# Nanobody variants against a DUF2218 protein

The target is a DUF2218 domain-containing protein from Alphaproteobacteria.

Target sequence: MTDMANRQQSHAAIATSNASRYLQQLCKHFAHKVEASFDERVGIVRFSIGDCRLLAEDAVLRLALDAPDAEKLVQLRDVVESHLVRFAFRETLSINWLPGGGGAGTLRSP

Starting nanobody, numbered sequentially along its chain: QVQLVESGGGLVQAGGSLRLSCAASGFTISRYRMGWYRQAPGKQRELVAAILLSGSTQYADFVKGRFTISRGNAKNTVYLQMNSLSVEDTAVYYCATLSFDPETGEVYGYWGQGTQVTVSS

Predicted starting complex, target first:
Amino acid sequence: MTDMANRQQSHAAIATSNASRYLQQLCKHFAHKVEASFDERVGIVRFSIGDCRLLAEDAVLRLALDAPDAEKLVQLRDVVESHLVRFAFRETLSINWLPGGGGAGTLRSP
Amino acid sequence: QVQLVESGGGLVQAGGSLRLSCAASGFTISRYRMGWYRQAPGKQRELVAAILLSGSTQYADFVKGRFTISRGNAKNTVYLQMNSLSVEDTAVYYCATLSFDPETGEVYGYWGQGTQVTVSS
Repeated sequence: MTDMANRQQSHAAIATSNASRYLQQLCKHFAHKVEASFDERVGIVRFSIGDCRLLAEDAVLRLALDAPDAEKLVQLRDVVESHLVRFAFRETLSINWLPGGGGAGTLRSP
Repeated sequence: QVQLVESGGGLVQAGGSLRLSCAASGFTISRYRMGWYRQAPGKQRELVAAILLSGSTQYADFVKGRFTISRGNAKNTVYLQMNSLSVEDTAVYYCATLSFDPETGEVYGYWGQGTQVTVSS
């Protein structure tokens, strides 16, 4: 049995001029609860249900999620999305999740 | 008290359609992830479809294209439109609202009682 056959990935690119701020807020919020590593441009949060990798560009926050199965991917998308919406109380984020890693293999922990 | 009540199940011929409803009370569905799950005899419960608070959806591979999850926020109700049904879709269908707690690693939430869908050939 291989968990690799069931790995589920999703990604999003979120238009915002506050990408670095939201990246750092998310990673810092969870760093007291789970393993997280980040700087102002790159982050990773390792939940028990899967990993969230973040890349902050000038006008885009990029997210890549990797989970062991479809249910955990739904849970991971929900956790990440709900916290970003809460942090972005001064703007409305448009979050459109697409399947796949979206170049997740090129994202690095700081 | 949180409660989820499914309805709309029944017997349907293969190729037919059903619309399931999940009426929620005790909370506002637009603030939470909602999902439909199913369990056939002798099988484990499995995700069918989910809708996140943003309106983003996710479907299991086996149902993509045939089923549509939606919510009516004014009626506090989640729907599953099921088209092109086959005998493999026969199961009890459950509505659920589930949350992951990063501190404990636990999934919590509420399940409905389920509604039977039976597809005859």

All structures and binding effects here are model predictions, and experiments might show something different.

## 1. E to D at position 103

What does a shorter acidic side chain do in CDR3? In the starting nanobody, E103 rests against the target's K33.

Result: Predicted binding is essentially unchanged, so the template, meaning the best design so far, keeps E103. D103 still touches K33, which suggests that this contact tolerates either length.

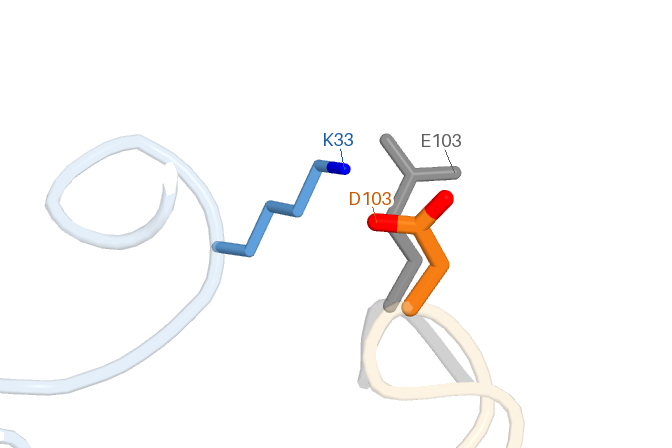
E to D at position 103 beside target K33, with the old side chain gray, the new one orange and the target blue. Dashes in these pictures mark polar contacts in a single prediction; the description keeps to bonds found in a majority of the models.

## 2. S to R at position 99

How does a long, positive side chain fare in CDR3? The binder's S99 has no consistent contact with the target.

Result: Predicted binding is stronger, and R99 joins the template. It forms a salt bridge with D78 on a target helix, probably because arginine has the reach and charge that serine lacks. Next door, the binder's F100 gains contact with target Q75 and loses it with F47.

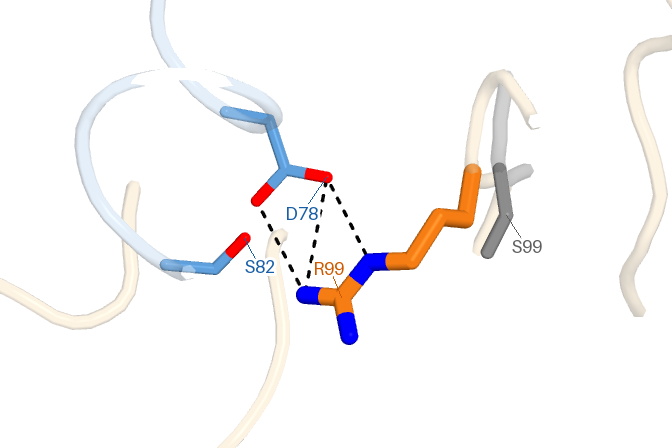
S to R at position 99, with target D78 and S82.

## 3. T to L at position 57

What happens when a small polar residue in CDR2 becomes larger and hydrophobic? The binder's T57 hydrogen-bonds through its backbone to the target's R77.

Result: The predicted loss is large, and T57 stays. The variant cannot be placed reliably on the target. Leucine has the same backbone groups, so the hydrogen bond alone does not explain the loss; threonine may help hold this stretch in shape.

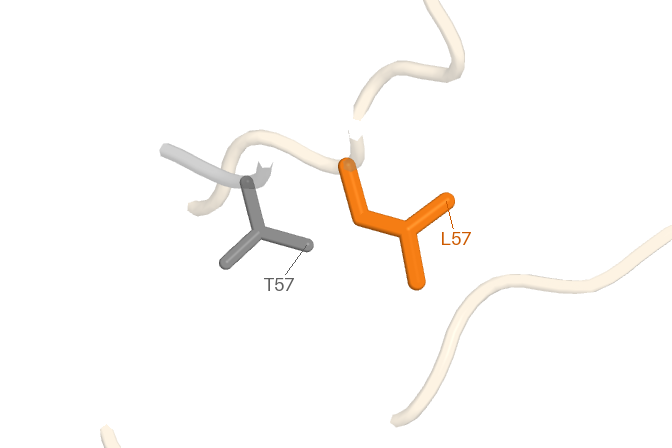
T to L at position 57, with no target residue near enough to be drawn.

## 4. L to D at position 52

What is the effect of trading a hydrophobic CDR2 side chain for an acid? The binder's L52 lies against R77 and D78 on the target helix.

Result: Predicted binding is much weaker, and the template keeps L52. No dependable binding arrangement emerges. Aspartate offers less nonpolar surface and would put a negative charge near target D78 and E81, both plausible costs.

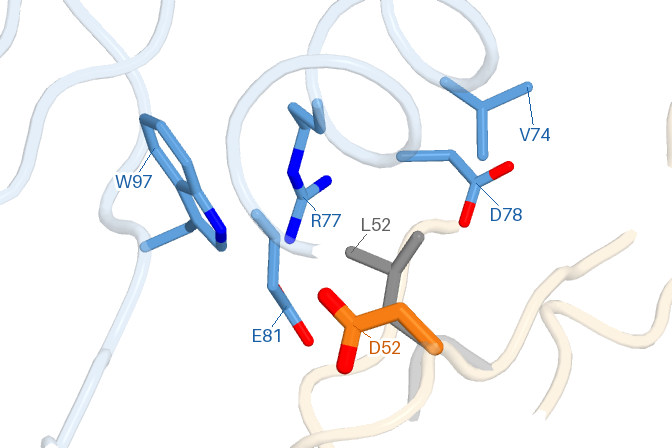
L to D at position 52, overlaid on the template's pose, with target V74, R77, D78, E81 and W97.

## 5. L to V at position 52

How does a smaller side chain that stays hydrophobic compare? The residue replaced is again L52, which touches target R77 and D78.

Result: The predicted effect is strongly negative, so L52 remains. The model finds no convincing placement for this variant. Valine adds no charge, which suggests that leucine's length and shape matter in their own right.

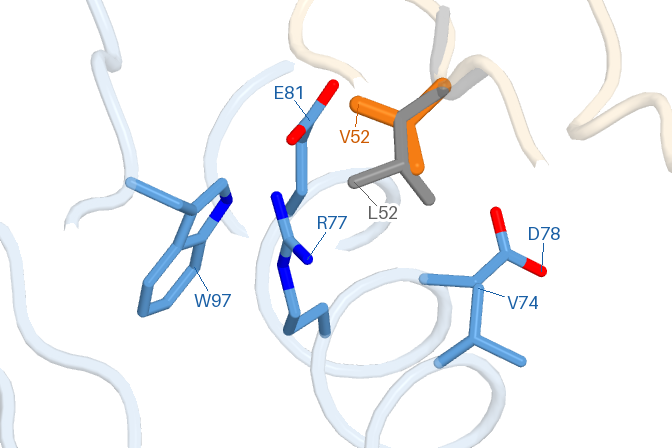
L to V at position 52, overlaid on the template's pose, with target V74, R77, D78, E81 and W97.

## 6. F to Y at position 100

What does adding a hydroxyl to a CDR3 ring do? The binder's F100 sits against the target's I49, Q75 and V79.

Result: The replacement is expected to enhance affinity, and Y100 is carried forward. Its ring contacts target F47, I49 and V79, and it hydrogen-bonds to both the backbone and side chain of S48 in a target loop. Tyrosine seems to suit a hydrophobic patch with a polar edge.

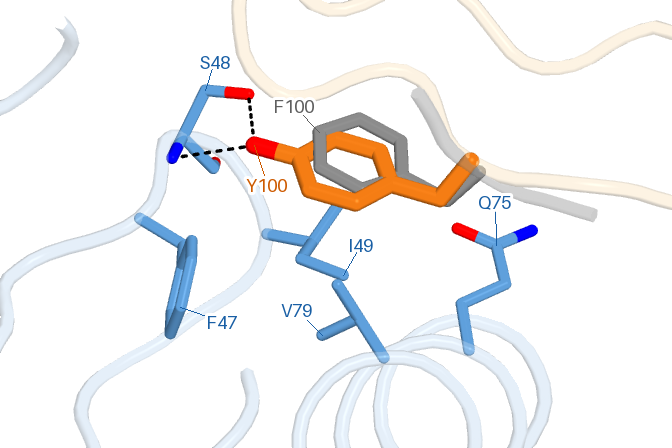
F to Y at position 100, with target F47, S48, I49, Q75 and V79.

## 7. L to W at position 52

How does a bulky aromatic residue fare against the helix? In the current template, L52 touches target R77, D78 and E81.

Result: There is a large predicted loss, and L52 is retained. W52 contacts target V74 and R77 and hydrogen-bonds to D78. The binder's R33 also gains a salt bridge with D78, and its L47 reaches V74. However, binder S54 loses its backbone hydrogen bond to E81, and binder Q58 loses its contacts with A70 and L73. The large ring probably displaces its CDR2 neighbours. Together with aspartate and valine, it points to a site closely fitted to leucine.

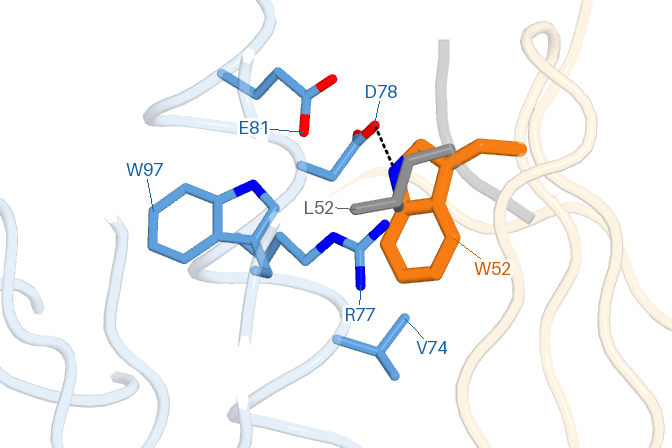
L to W at position 52, with target V74, R77, D78, E81 and W97.

## 8. P to D at position 102

What follows when an acid takes the place of a CDR3 proline? The binder's P102 nestles against target F30, F47 and V79.

Result: This is expected to reduce affinity sharply, and P102 stays. The modelled complex is too uncertain to assign contacts. A charge is probably costly among these hydrophobic residues, and the loop may also miss proline's rigidity.

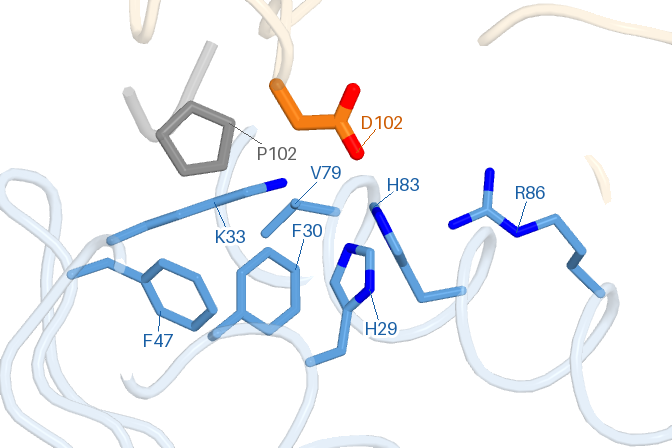
P to D at position 102, overlaid on the template's pose, with target residues including F30, K33, F47 and V79.

## 9. G to S at position 109

Does adding a small side chain later in CDR3 matter? The binder's G109 makes no lasting contact with the target.

Result: Predicted binding is far weaker, so the template keeps G109. The variant has no reliable placement, and contacts do not explain the loss. Glycine may allow a backbone shape or tight internal fit that the loop needs.

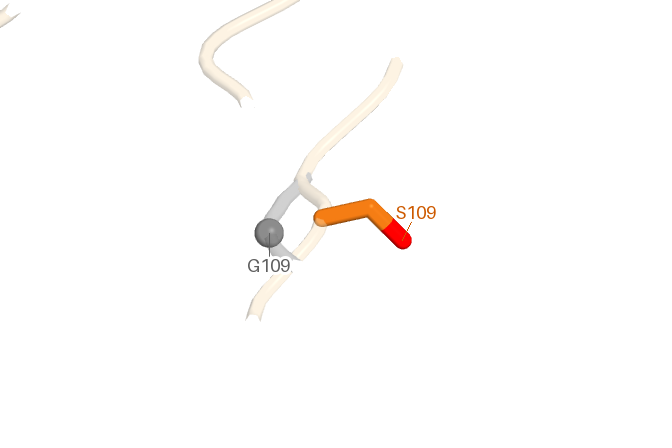
G to S at position 109, overlaid on the template's pose, with no target residue near enough to be drawn.

## 10. L to M at position 53

What does a longer, unbranched hydrophobic side chain do in CDR2? The binder's L53 only grazes target D78, E81 and S82.

Result: The predicted effect is positive, and M53 enters the template. It lies against target S82 and V85, while its backbone hydrogen-bonds to E81. Nearby, the binder's S56 trades its hydrogen bond with target R77 for one with the backbone of W97. Flexible methionine likely follows the helix surface more closely, letting the loop settle.

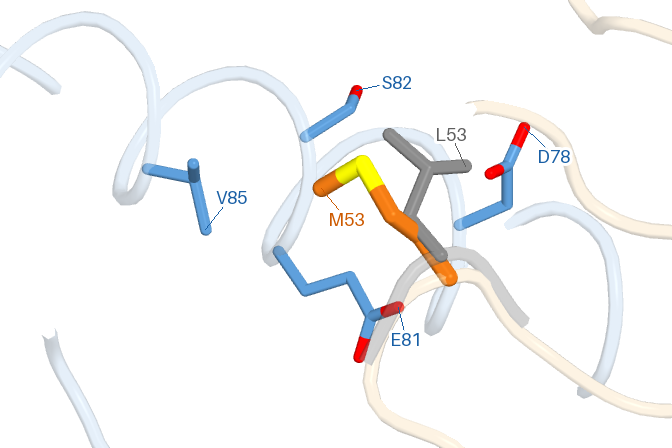
L to M at position 53, with target D78, E81, S82 and V85.

## 11. R to Y at position 99

How does a large neutral ring compare with a positive side chain? The binder's R99 forms a salt bridge with target D78.

Result: The predicted effect is strongly negative, and R99 is kept. Y99 finds no stable partner on the target. In CDR2, M53 loses its backbone hydrogen bond to target E81, and S56 loses its hydrogen bond and packing with W97. Bulk apparently cannot stand in for the charge pair.

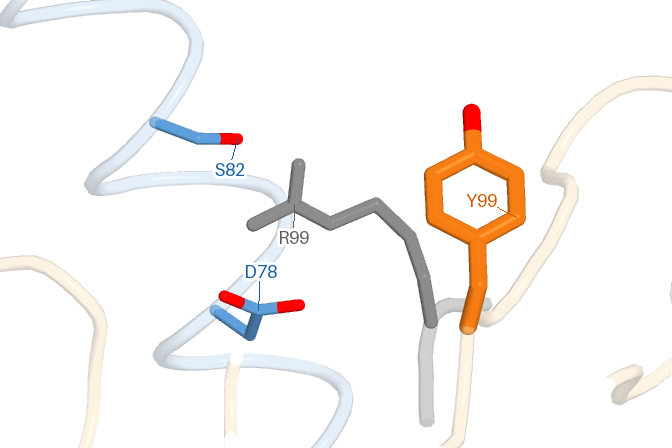
R to Y at position 99, with target D78 and S82.

## 12. R to K at position 33

Does the kind of positive side chain matter in CDR1? The binder's R33 makes a salt bridge with target E71 and leans on V74 and D78.

Result: Predicted binding is about the same, and the template retains R33. The lysine keeps the V74 and D78 contacts without the salt bridge. In the binder's framework, Y37 loses its hydrogen bond to E71, while L47 gains packing and a backbone hydrogen bond with it. These changes may roughly cancel.

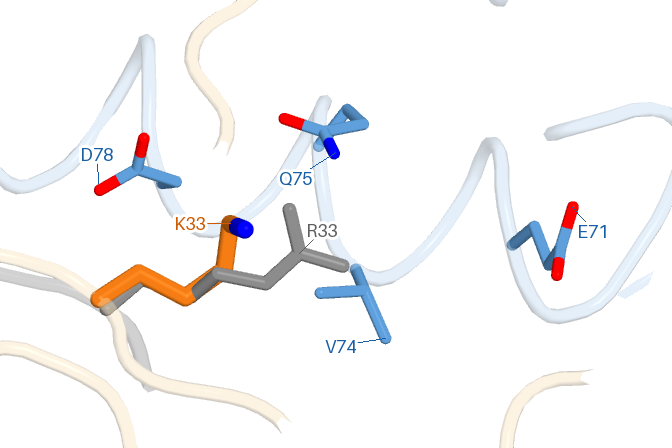
R to K at position 33, with target E71, V74, Q75 and D78.

## 13. S to E at position 56

What happens when a CDR2 serine becomes longer and acidic? The binder's S56 touches target W97 and hydrogen-bonds to its backbone.

Result: A large loss is predicted, so S56 remains. The model cannot settle on a binding arrangement. Glutamate may be too large for this close approach, and its charged group cannot donate a hydrogen bond as serine's hydroxyl can.

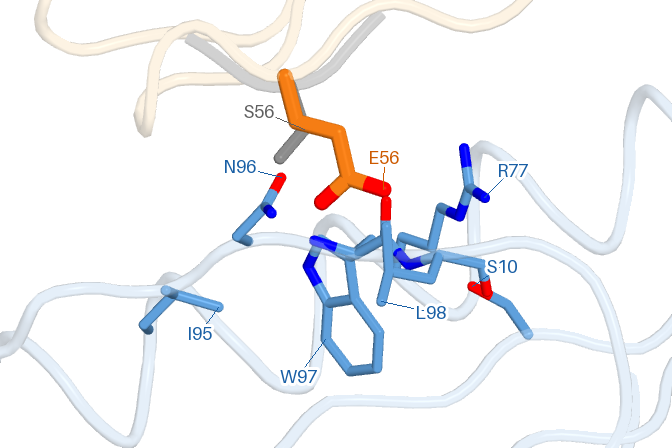
S to E at position 56, overlaid on the template's pose, with target residues including R77, I95, N96 and W97.

## 14. S to K at position 54

How does a lysine fare beside a target acid? The binder's S54, in CDR2, hydrogen-bonds to target E81 through both backbone and side chain, and touches I95.

Result: The replacement is expected to reduce affinity greatly, and S54 stays. No trustworthy complex is obtained. Although lysine complements the charge of E81, its length probably disrupts the compact hydrogen bonding that serine allows.

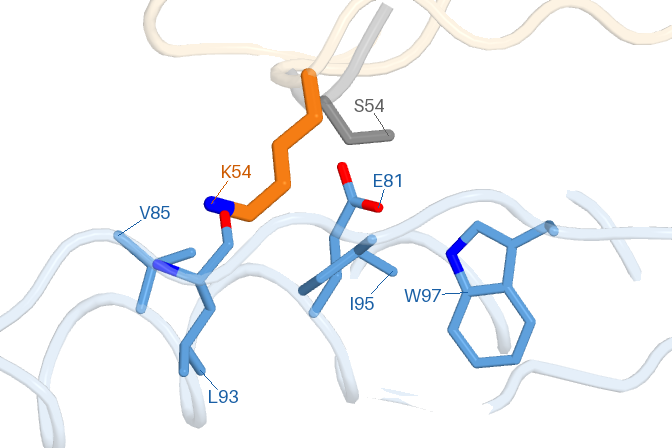
S to K at position 54, overlaid on the template's pose, with target E81, V85, L93, I95 and W97.

## 15. Y to W at position 100

What does a larger ring do in CDR3? The binder's Y100 contacts target F47, I49, Q75 and V79 and hydrogen-bonds to the backbone and side chain of S48.

Result: Predicted binding is weaker, and the template keeps Y100. W100 preserves the packing but loses the bonds to S48, while binder E103 gains a salt bridge with target K33. Both phenylalanine and tryptophan trail tyrosine, so its hydroxyl is the likely advantage.

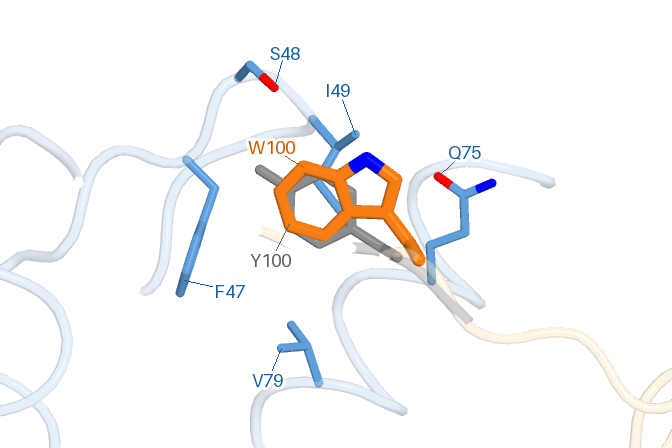
Y to W at position 100, with target F47, S48, I49, Q75 and V79.

## 16. R to S at position 99

How does the starting serine compare now that M53 and Y100 are present? The template's R99 is paired with target D78 in a salt bridge.

Result: Predicted binding is much weaker, and R99 stays. S99 makes no persistent target contact, and binder S56 leaves target W97 to hydrogen-bond with R77 again. As with tyrosine here, losing the salt bridge accompanies changes in CDR2, suggesting that R99 helps position the wider interface.

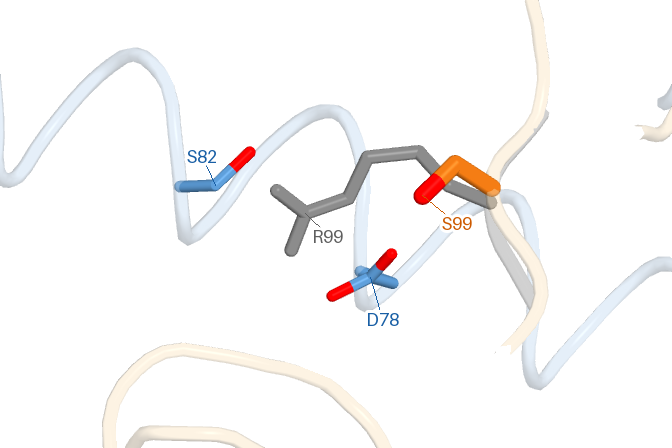
R to S at position 99, with target D78 and S82.

## The best design and what the target wants

The best design carries S to R at position 99, F to Y at position 100 and L to M at position 53. Its predicted binding is much stronger than that of the starting nanobody, and its interface is modelled with confidence.

Final sequence: QVQLVESGGGLVQAGGSLRLSCAASGFTISRYRMGWYRQAPGKQRELVAAILMSGSTQYADFVKGRFTISRGNAKNTVYLQMNSLSVEDTAVYYCATLRYDPETGEVYGYWGQGTQVTVSS

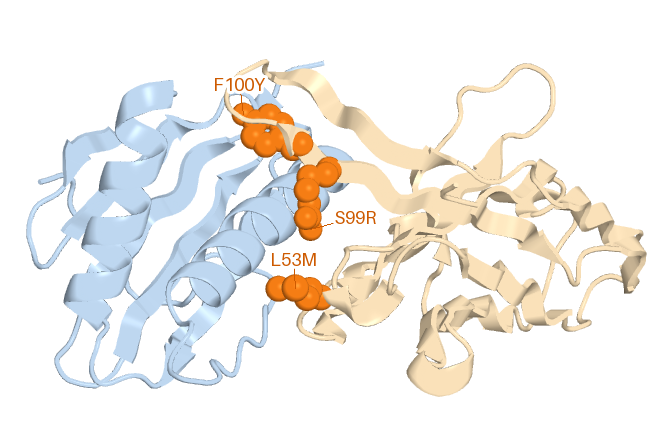
The final complex, with the target pale blue, the binder pale orange and the changed side chains M53, R99 and Y100 as orange spheres.

In CDR3, the predictions favor arginine at position 99 to pair with target D78, and tyrosine at 100 to cover F47, I49 and V79 while bonding to S48. They also favor proline at 102 against target F30 and F47.

In CDR2, they favor leucine at 52 and methionine at 53 along the target helix, with small hydrogen-bonding serines at 54 and 56 facing target E81 and W97. The binder's Y37, L47, A50 and Q58 add contacts along the target stretch from A70 to R77, although no variant tests them.

Lysine at 33 and aspartate at 103, which each preserve charge, appear tolerated. The predictions argue against an acid at 52 or 102, a smaller or bulkier residue at 52, long charged side chains at 54 or 56, and giving up the charge at 99 or the hydroxyl at 100. They also favor keeping the binder's T57 and G109, which may support the shape of the loops.